Student: The target is the tail assembly chaperone: MARLTLEQTHQELGIGSYVEKPIRYRDKNGNEAGGEVLILIASHDEIVKAPDVWKLKNKAELTIDQLKKALIFLTVYHEEGEKFFPTVEDTGRLSSEVIEALYKAADEVLDFSGKNSISNQTMSSGASSSSMELAEEQ

The starting nanobody, numbered sequentially, is: QVQLQESGGGLVQPGGSLRLSCAASGFDSDDYFLSWVRQAPGEGREWVSSITISFGLTYYADSVKGRFTIARDNVKNTLYLLMDSLKSDDTAVYYCARGVAMNRPDSWGQGTQVTVSS

Structure prediction before any mutation:
């Protein structure tokens, strides 16, 4: 087992590259429509800071709707280097169905939910499970 | 409906550690923050930390960054607050909460007392 390095780990995660995802929705006539978008593989800090696009004076006022919109604004692209939404406010211009589809596609790539992460198997921020076991023994 | 019950509070010395737990149930969707909010004697409520149910993203008040860790066990539906390097200013009743905004919960637990005293 090789000792990890920052550079190798960063490369293996693909930070800064794109994953193509299909998006499906119903058009105005009720017919299936769709296409593909690119999802940018963002770093932890980029994801955590995404809500800063709203420039809230009090960060604790952030709503879940604003968080979801900030995440798709940051990560969904039409082409490499070209965001799908020109501004974060543009995330409010589409149907709830399309917004949820984009959100789901981004989550599939970036695992925002953390349901498959090691951190869901431990109590501490995704560190070692032994930290959690030690806390419980006290 | 939504039920939130805190436990794990107690008396601890400065520099000590404590883990709070919150049994959380009755949710009809994942589109909420789960939060810890605290209230010191004679003061208003202070937001401490939040985690998203669906994203697992975590947020911290500046006063607790680097000392406190919020976590959630999705299998047990339990929210945790791991508190390290505790200070007297951390003395408060700690509430587990849910809401669409981090600082405006629509549901609260009964609270658990944390006392940091030398």
């Amino acid at each position: 087992m090789a000792r990890l390095t920052l550079e190798q780990t960063h490369q293996e995660l693909g930070i800064g590259s794109y994953v193509e995802k299909p998006i499906r929705y119903r058009d105005k006539n009720g017919n299936e429509a769709g296409g593909e978008v690119l999802i940018l593989i963002a770093s932890h800090d980029e994801i955590v800071k995404a809500p800063d696009v709203w420039k809230l004076k009090n960060k604790a006022e952030l709503t879940i709707d604003q968080l979801k919109k900030a995440l798709i604004f940051l990560t969904v692209y039409h082409e490499e280097g070209e965001k799908f939404f020109p501004t974060v406010e543009d995330t409010g211009r589409l149907s709830s169905e399309v917004i949820e589809a984009l959100y789901k596609a981004a989550d599939e790539v970036l695992d925002f939910s953390g349901k498959n992460s090691i951190s869901n198997q431990t109590m501490s921020s995704g560190a070692s499970s032994s930290s959690m076991e030690l806390a419980e023994e006290q | 409906q939504v039920q939130l019950q805190e436990s794990g509070g107690g008396l601890v010395q400065p520099g000590g550690s404590l883990r709070l737990s919150c049994a959380a149930s009755g949710f009809d969707s994942d589109d909420y923050f789960l939060s810890w909010v605290r209230q010191a004697p004679g003061e208003g409520r202070e937001w401490v930390s939040s985690i998203t149910i669906s994203f697992g993203l975590t947020y911290y008040a500046d006063s607790v960054k680097g000392r406190f860790t919020i976590a959630r066990d999705n299998v047990k539906n339990t929210l945790y607050l791991l508190m390290d390097s505790l200070k007297s200013d951390d003395t408060a009743v700690y509430y587990c909460a849910r809401g669409v905004a981090m600082n405006r919960p629509d549901s609260w637990g009964q609270g658990t007392q944390v006392t940091v005293s030398s």

Tutor: Every structure and binding outcome here comes from computation rather than experiment.

Student: What does T52Y/G56S do?

Tutor: Binder Thr52 only grazes target Ile64 and Leu67, and binder Gly56 grazes target Phe112. The variant scores above the start and becomes the parent. In a shifted pose, Tyr52 packs against those two aliphatic residues, while Ser56 brushes target His44 and Val48. The ring probably covers the hydrophobic patch better, though neither mutation is isolated.

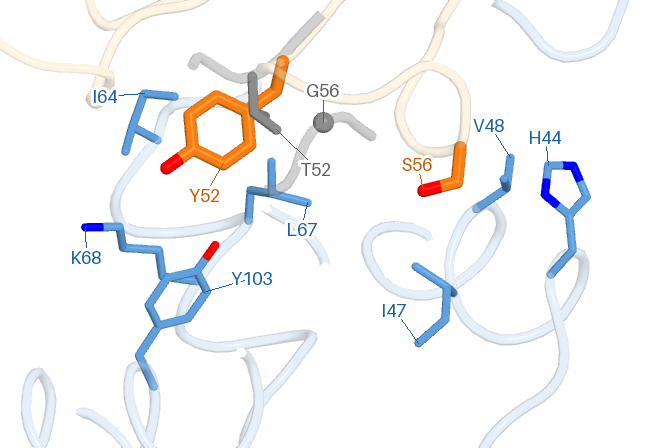
T52Y/G56S near target His44, Val48, Ile64 and Leu67, with old side chains gray, new ones orange and target residues blue. Dashes in these pictures mark polar contacts in a single prediction; some don't hold up in repeat predictions, and the text doesn't count them.

Student: And N103G?

Tutor: Binder Asn103 rests on target Ala60 and Glu61, with a backbone hydrogen bond to Ala60. The mutation is predicted to be harmless, and the parent stays. Glycine keeps the bond, so the lost packing seems dispensable.

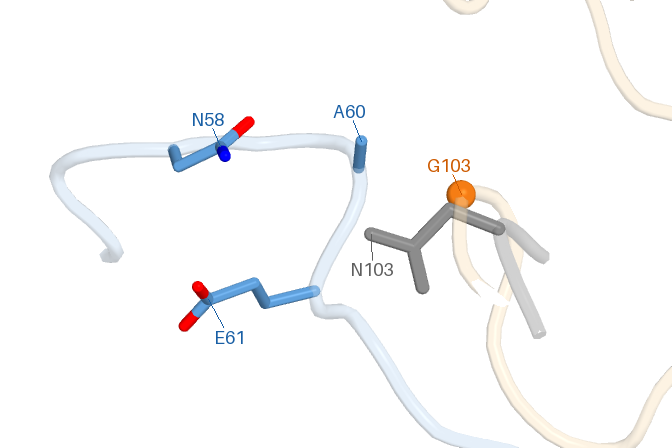
N103G beside target Asn58, Ala60 and Glu61.

Student: What about F55H/A101H?

Tutor: Binder Phe55 skims target His44, Ser124 and Ser125; binder Ala101 skims target Ala60 through Thr63. Predicted affinity is much lower. The pose moves, His55 hydrogen-bonds to target Tyr103 and His101 meets target Thr63, but binder Ser54 loses its bond to target Phe112. The new contacts may not repay the rearrangement.

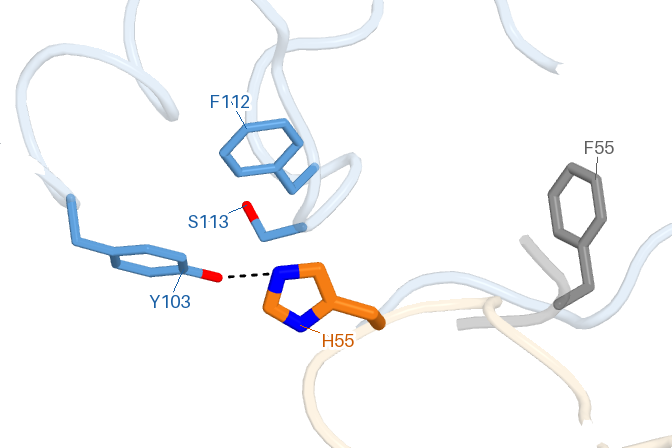
F55H near target Tyr103, Phe112 and Ser113, with the old binder overlaid on the new pose.

Student: How does L34M/F55W/M102L fare?

Tutor: Binder Leu34 has no steady contact and Phe55 only light ones, while Met102 packs against target Ala60 and Leu62. This scores far below the parent. Leu102 keeps those contacts, Trp55 touches little and Met34 stays uninvolved, so the contacts leave the drop unexplained.

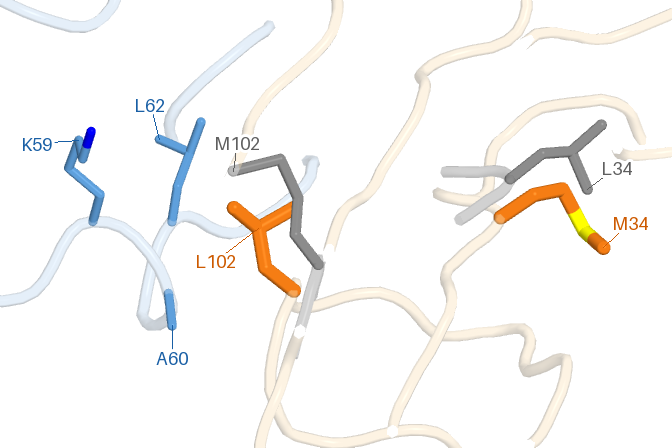
M102L and L34M, with target Lys59, Ala60 and Leu62.

Student: And D30R?

Tutor: Binder Asp30 makes no lasting target contact. Predicted affinity is lower. Arginine makes none either, but neighboring Asp31 loses its salt bridge to target Lys68, perhaps because the added positive charge disturbs the pairing.

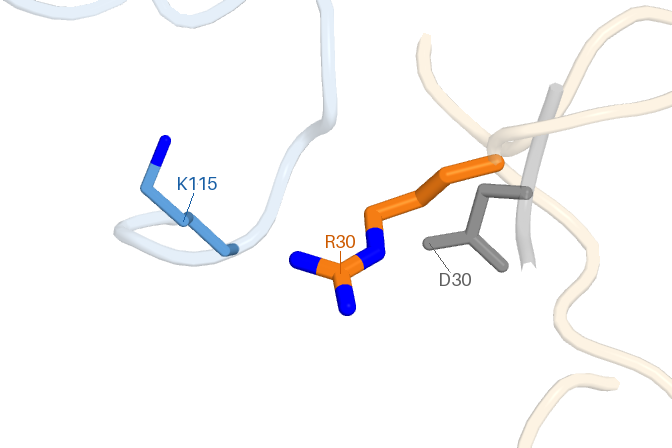
D30R, with target Lys115.

Student: What happens with D30S/F55G/N103G?

Tutor: Of these binder residues, only Asn103 makes firm contact, at target Ala60 and Glu61. The combination is predicted to be helpful and becomes the parent. Gly55 bonds backbone to backbone with target Ser113, binder Tyr52 hydrogen-bonds to target Tyr103, and binder Leu57 meets target Leu67. Glycine's small size and flexibility may let CDR2 settle closer, though the credit belongs to the combination.

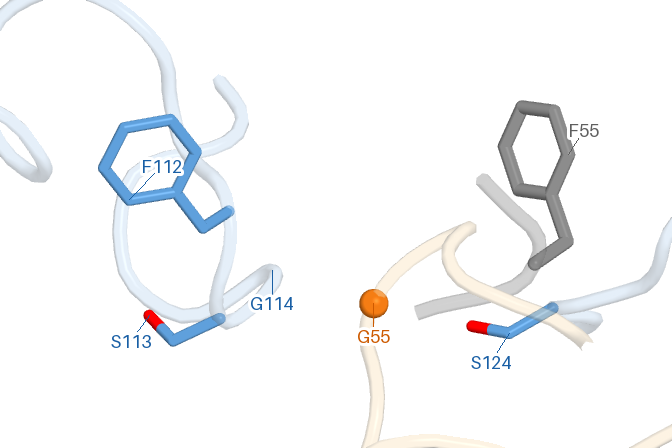
F55G near target Phe112, Ser113 and Gly114, with the old binder overlaid on the new pose.

Student: What about S54Q?

Tutor: Binder Ser54 hydrogen-bonds with target Ser113 and Ser124. Predicted affinity is higher, making this the parent. Gln54 bonds to target Ser113 through both backbones, so the benefit may come from loop shape rather than the side-chain amide.

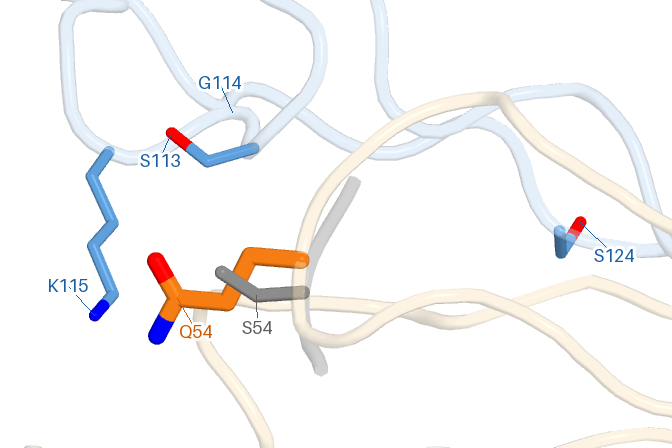
S54Q beside target Ser113, Gly114, Lys115 and Ser124.

Student: And Y52A/S56Q?

Tutor: Binder Tyr52 contacts target Ile64, Leu67, Tyr103, Phe112 and Ser113, while binder Ser56 brushes target His44 and Phe112. The variant scores far below the parent. Gln56 gains packing along target Phe112 through Gly114, but Ala52 hardly reaches the hydrophobic patch. Removing the ring probably leaves a gap.

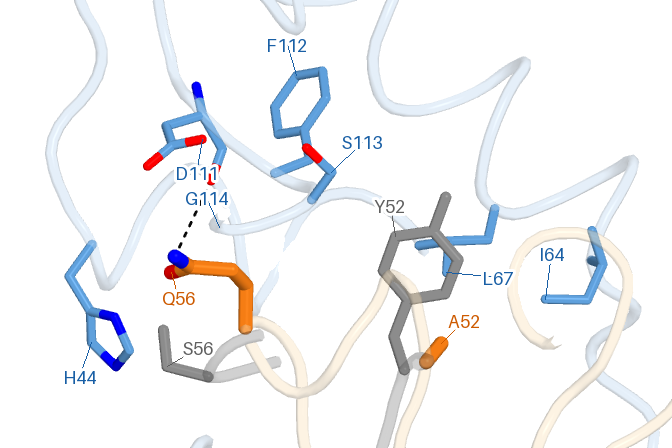
Y52A/S56Q among target Ile64, Leu67, Phe112 and Ser113.

Student: How does Y52L/G55L/G103Y do?

Tutor: Besides Tyr52 with its broad contacts, this replaces the binder glycines bonded to target Ser113 and Ala60. It is predicted to be very harmful. The pose changes and both backbone bonds vanish. Leu52 retains only target Leu67, and new packing by the other two apparently cannot compensate.

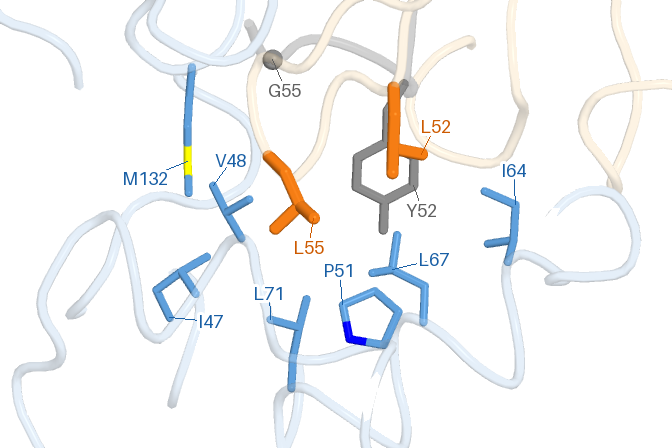
G55L and Y52L near target Ile47, Pro51 and Leu67, with the old binder overlaid on the new pose.

Student: What does A101Y/G103T do?

Tutor: Binder Ala101 lightly touches target Ala60 through Thr63, and binder Gly103 bonds to target Ala60. Predicted affinity is far lower. Tyr101 and Thr103 lean on target Thr63 and Ala60 respectively, but binder positions 102 and 103 lose their backbone bonds. Added bulk may pry CDR3 away.

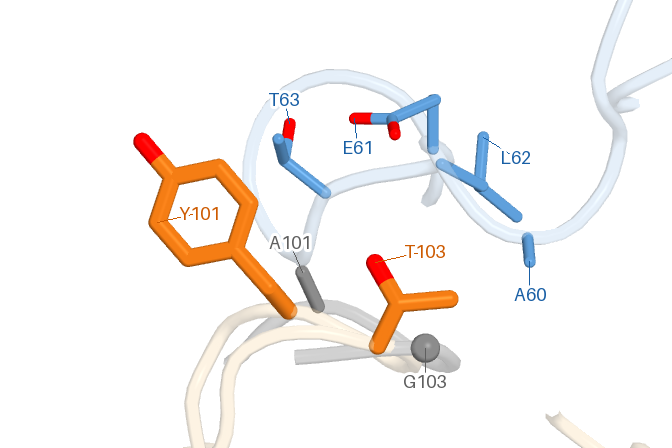
A101Y/G103T beside target Ala60 through Thr63.

Student: And D31S/Y32W/G55Y?

Tutor: Binder Asp31 forms salt bridges with target Lys68 and Lys115, binder Tyr32 grazes target Ile64, and binder Gly55 bonds to target Ser113. This scores far below the parent. In an altered pose, Tyr55 lies against target Asp111 and Phe112, while Trp32 adds nothing. Losing the bridges and backbone bond is a plausible cause.

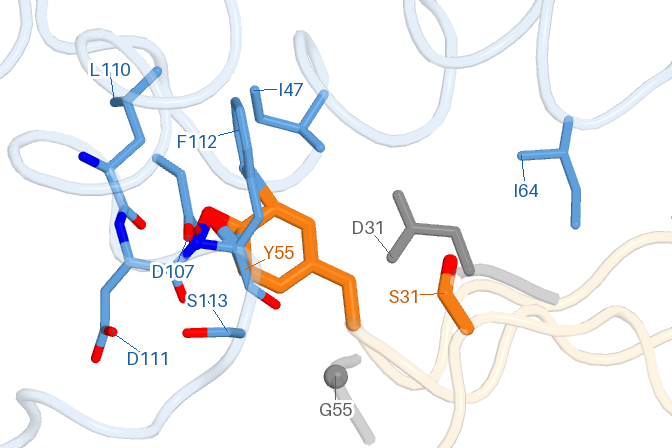
G55Y and D31S, with target Ile64, Asp111, Phe112 and Ser113.

Student: What about M102Y?

Tutor: Binder Met102 nestles against target Lys59, Ala60 and Leu62, bonding to the last one's backbone. The mutation is predicted to be very harmful. Tyr102 merely brushes target Glu61 and Leu62, without the bond. A rigid ring probably cannot fit where flexible methionine does.

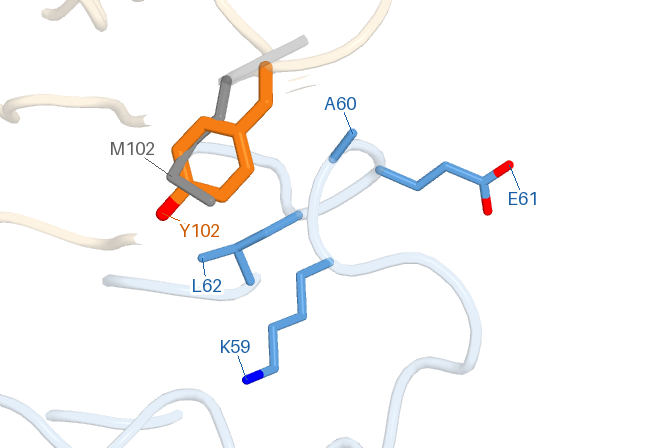
M102Y beside target Lys59 through Leu62.

Student: And Y52N/G55L/M102P?

Tutor: Binder Tyr52 covers the hydrophobic patch, while Gly55 and Met102 bond to target Ser113 and Leu62. Predicted affinity is much lower. No reliable pose emerges, so contacts cannot explain it, though proline lacks a backbone hydrogen-bond donor.

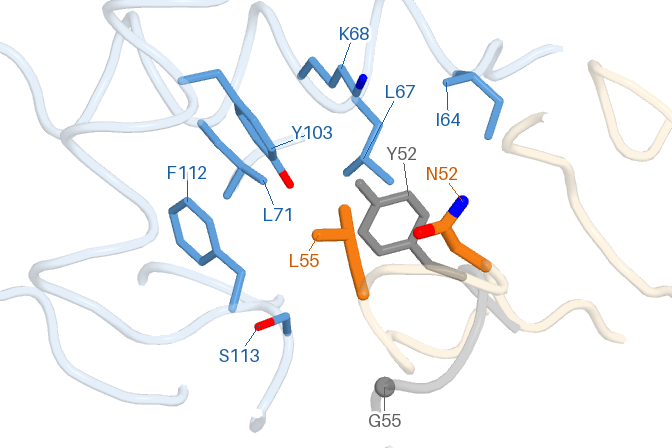
Y52N and G55L, with target Ile64, Leu67, Tyr103 and Ser113.

Student: How does I53V/S56D fare?

Tutor: Binder Ile53 rests on target Ser113 and Lys115; binder Ser56 skims target His44 and Phe112. The pair scores far below the parent. Asp56 gains a backbone bond to target Phe112, but Val53 loses contact and binder Tyr52 and Gly55 lose hydrogen bonds, suggesting that CDR2 is unseated as the pose shifts.

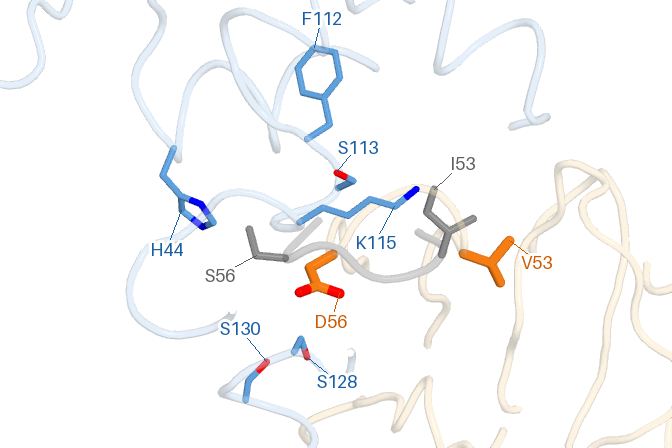
I53V/S56D near target His44, Phe112, Ser113 and Lys115.

Student: What happens with L57P?

Tutor: Binder Leu57 sits against target Ile47, Val48, Leu67 and Leu71. The change is predicted to be very harmful. The pose moves, and of those four Pro57 keeps only Leu67. Proline is probably too short to span both helices and may distort the backbone.

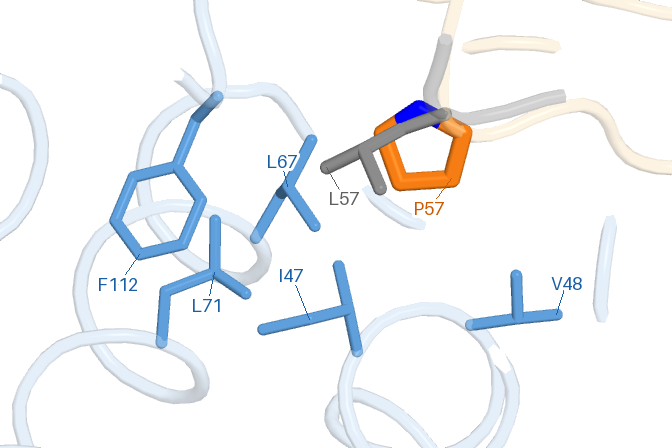
L57P among target Ile47, Val48, Leu67 and Leu71.

Student: And S29W?

Tutor: Binder Ser29 just reaches target Lys115. The variant scores below the parent. Trp29 finds no steady partner, and binder Asp31 and Tyr52 lose their links to target Lys68 and Tyr103 respectively. Its bulk may disturb the surrounding loops.

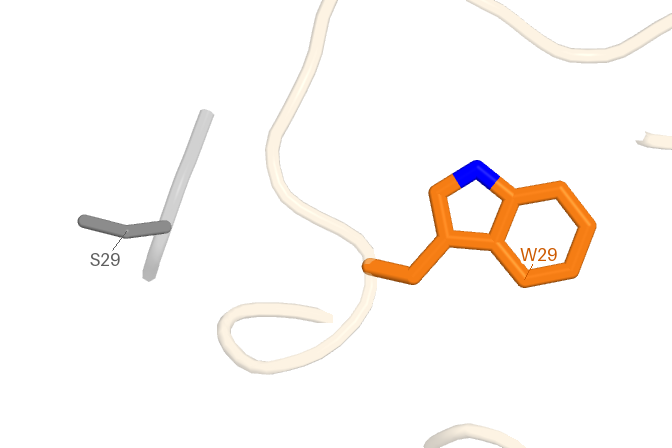
S29W, with the old binder overlaid on the new pose and no target residue close enough to draw.

Student: What about Q54S/G55F/G103N?

Tutor: Binder Gln54 and Gly55 bond to target Ser113, and binder Gly103 to target Ala60. Predicted affinity is far lower. Asn103 regains its packing, but the pose shifts, Phe55 meets target Ser128, and both bonds to target Ser113 disappear. Since position 103 tolerates either residue in an earlier parent, CDR2 is the likelier cause.

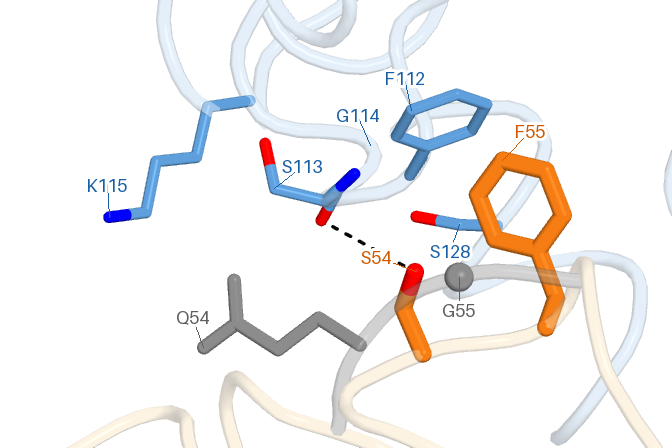
G55F and Q54S near target Phe112, Ser113 and Ser128.

Student: Which design is best overall?

Tutor: The one carrying D30S/T52Y/S54Q/F55G/G56S/N103G, which scores far above the start: QVQLQESGGGLVQPGGSLRLSCAASGFDSSDYFLSWVRQAPGEGREWVSSIYIQGSLTYYADSVKGRFTIARDNVKNTLYLLMDSLKSDDTAVYYCARGVAMGRPDSWGQGTQVTVSS

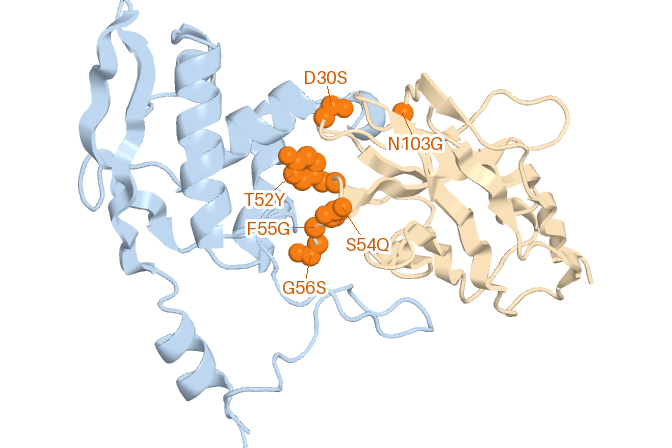
The final complex, target pale blue and binder pale orange, with side chains that differ from the start as orange spheres.

Student: So what does this target want from a binder?

Tutor: The predictions favor hydrophobic cover for its helices. Binder Phe33 and Tyr52 lay aromatic rings on target Ile64 and Leu67, with the tyrosine also hydrogen-bonding to target Tyr103, while binder Leu57 supplies an aliphatic bridge between helices.

They also favor close backbone pairing: binder Gln54 and a small Gly55 with target Ser113, and a flexible binder Met102 and compact Gly103 with target Leu62 and Ala60. Complementary charges surround these, with binder Asp31 meeting target Lys68 and Lys115, binder Asp62 meeting target Lys59, and binder Arg104 meeting target Glu61.

On the binder, they disfavor proline at 57, tyrosine at 102, arginine at 30 and tryptophan at 29. Shrinking 52 or enlarging 55 or 101 also looks costly, though that evidence comes only from combined mutations.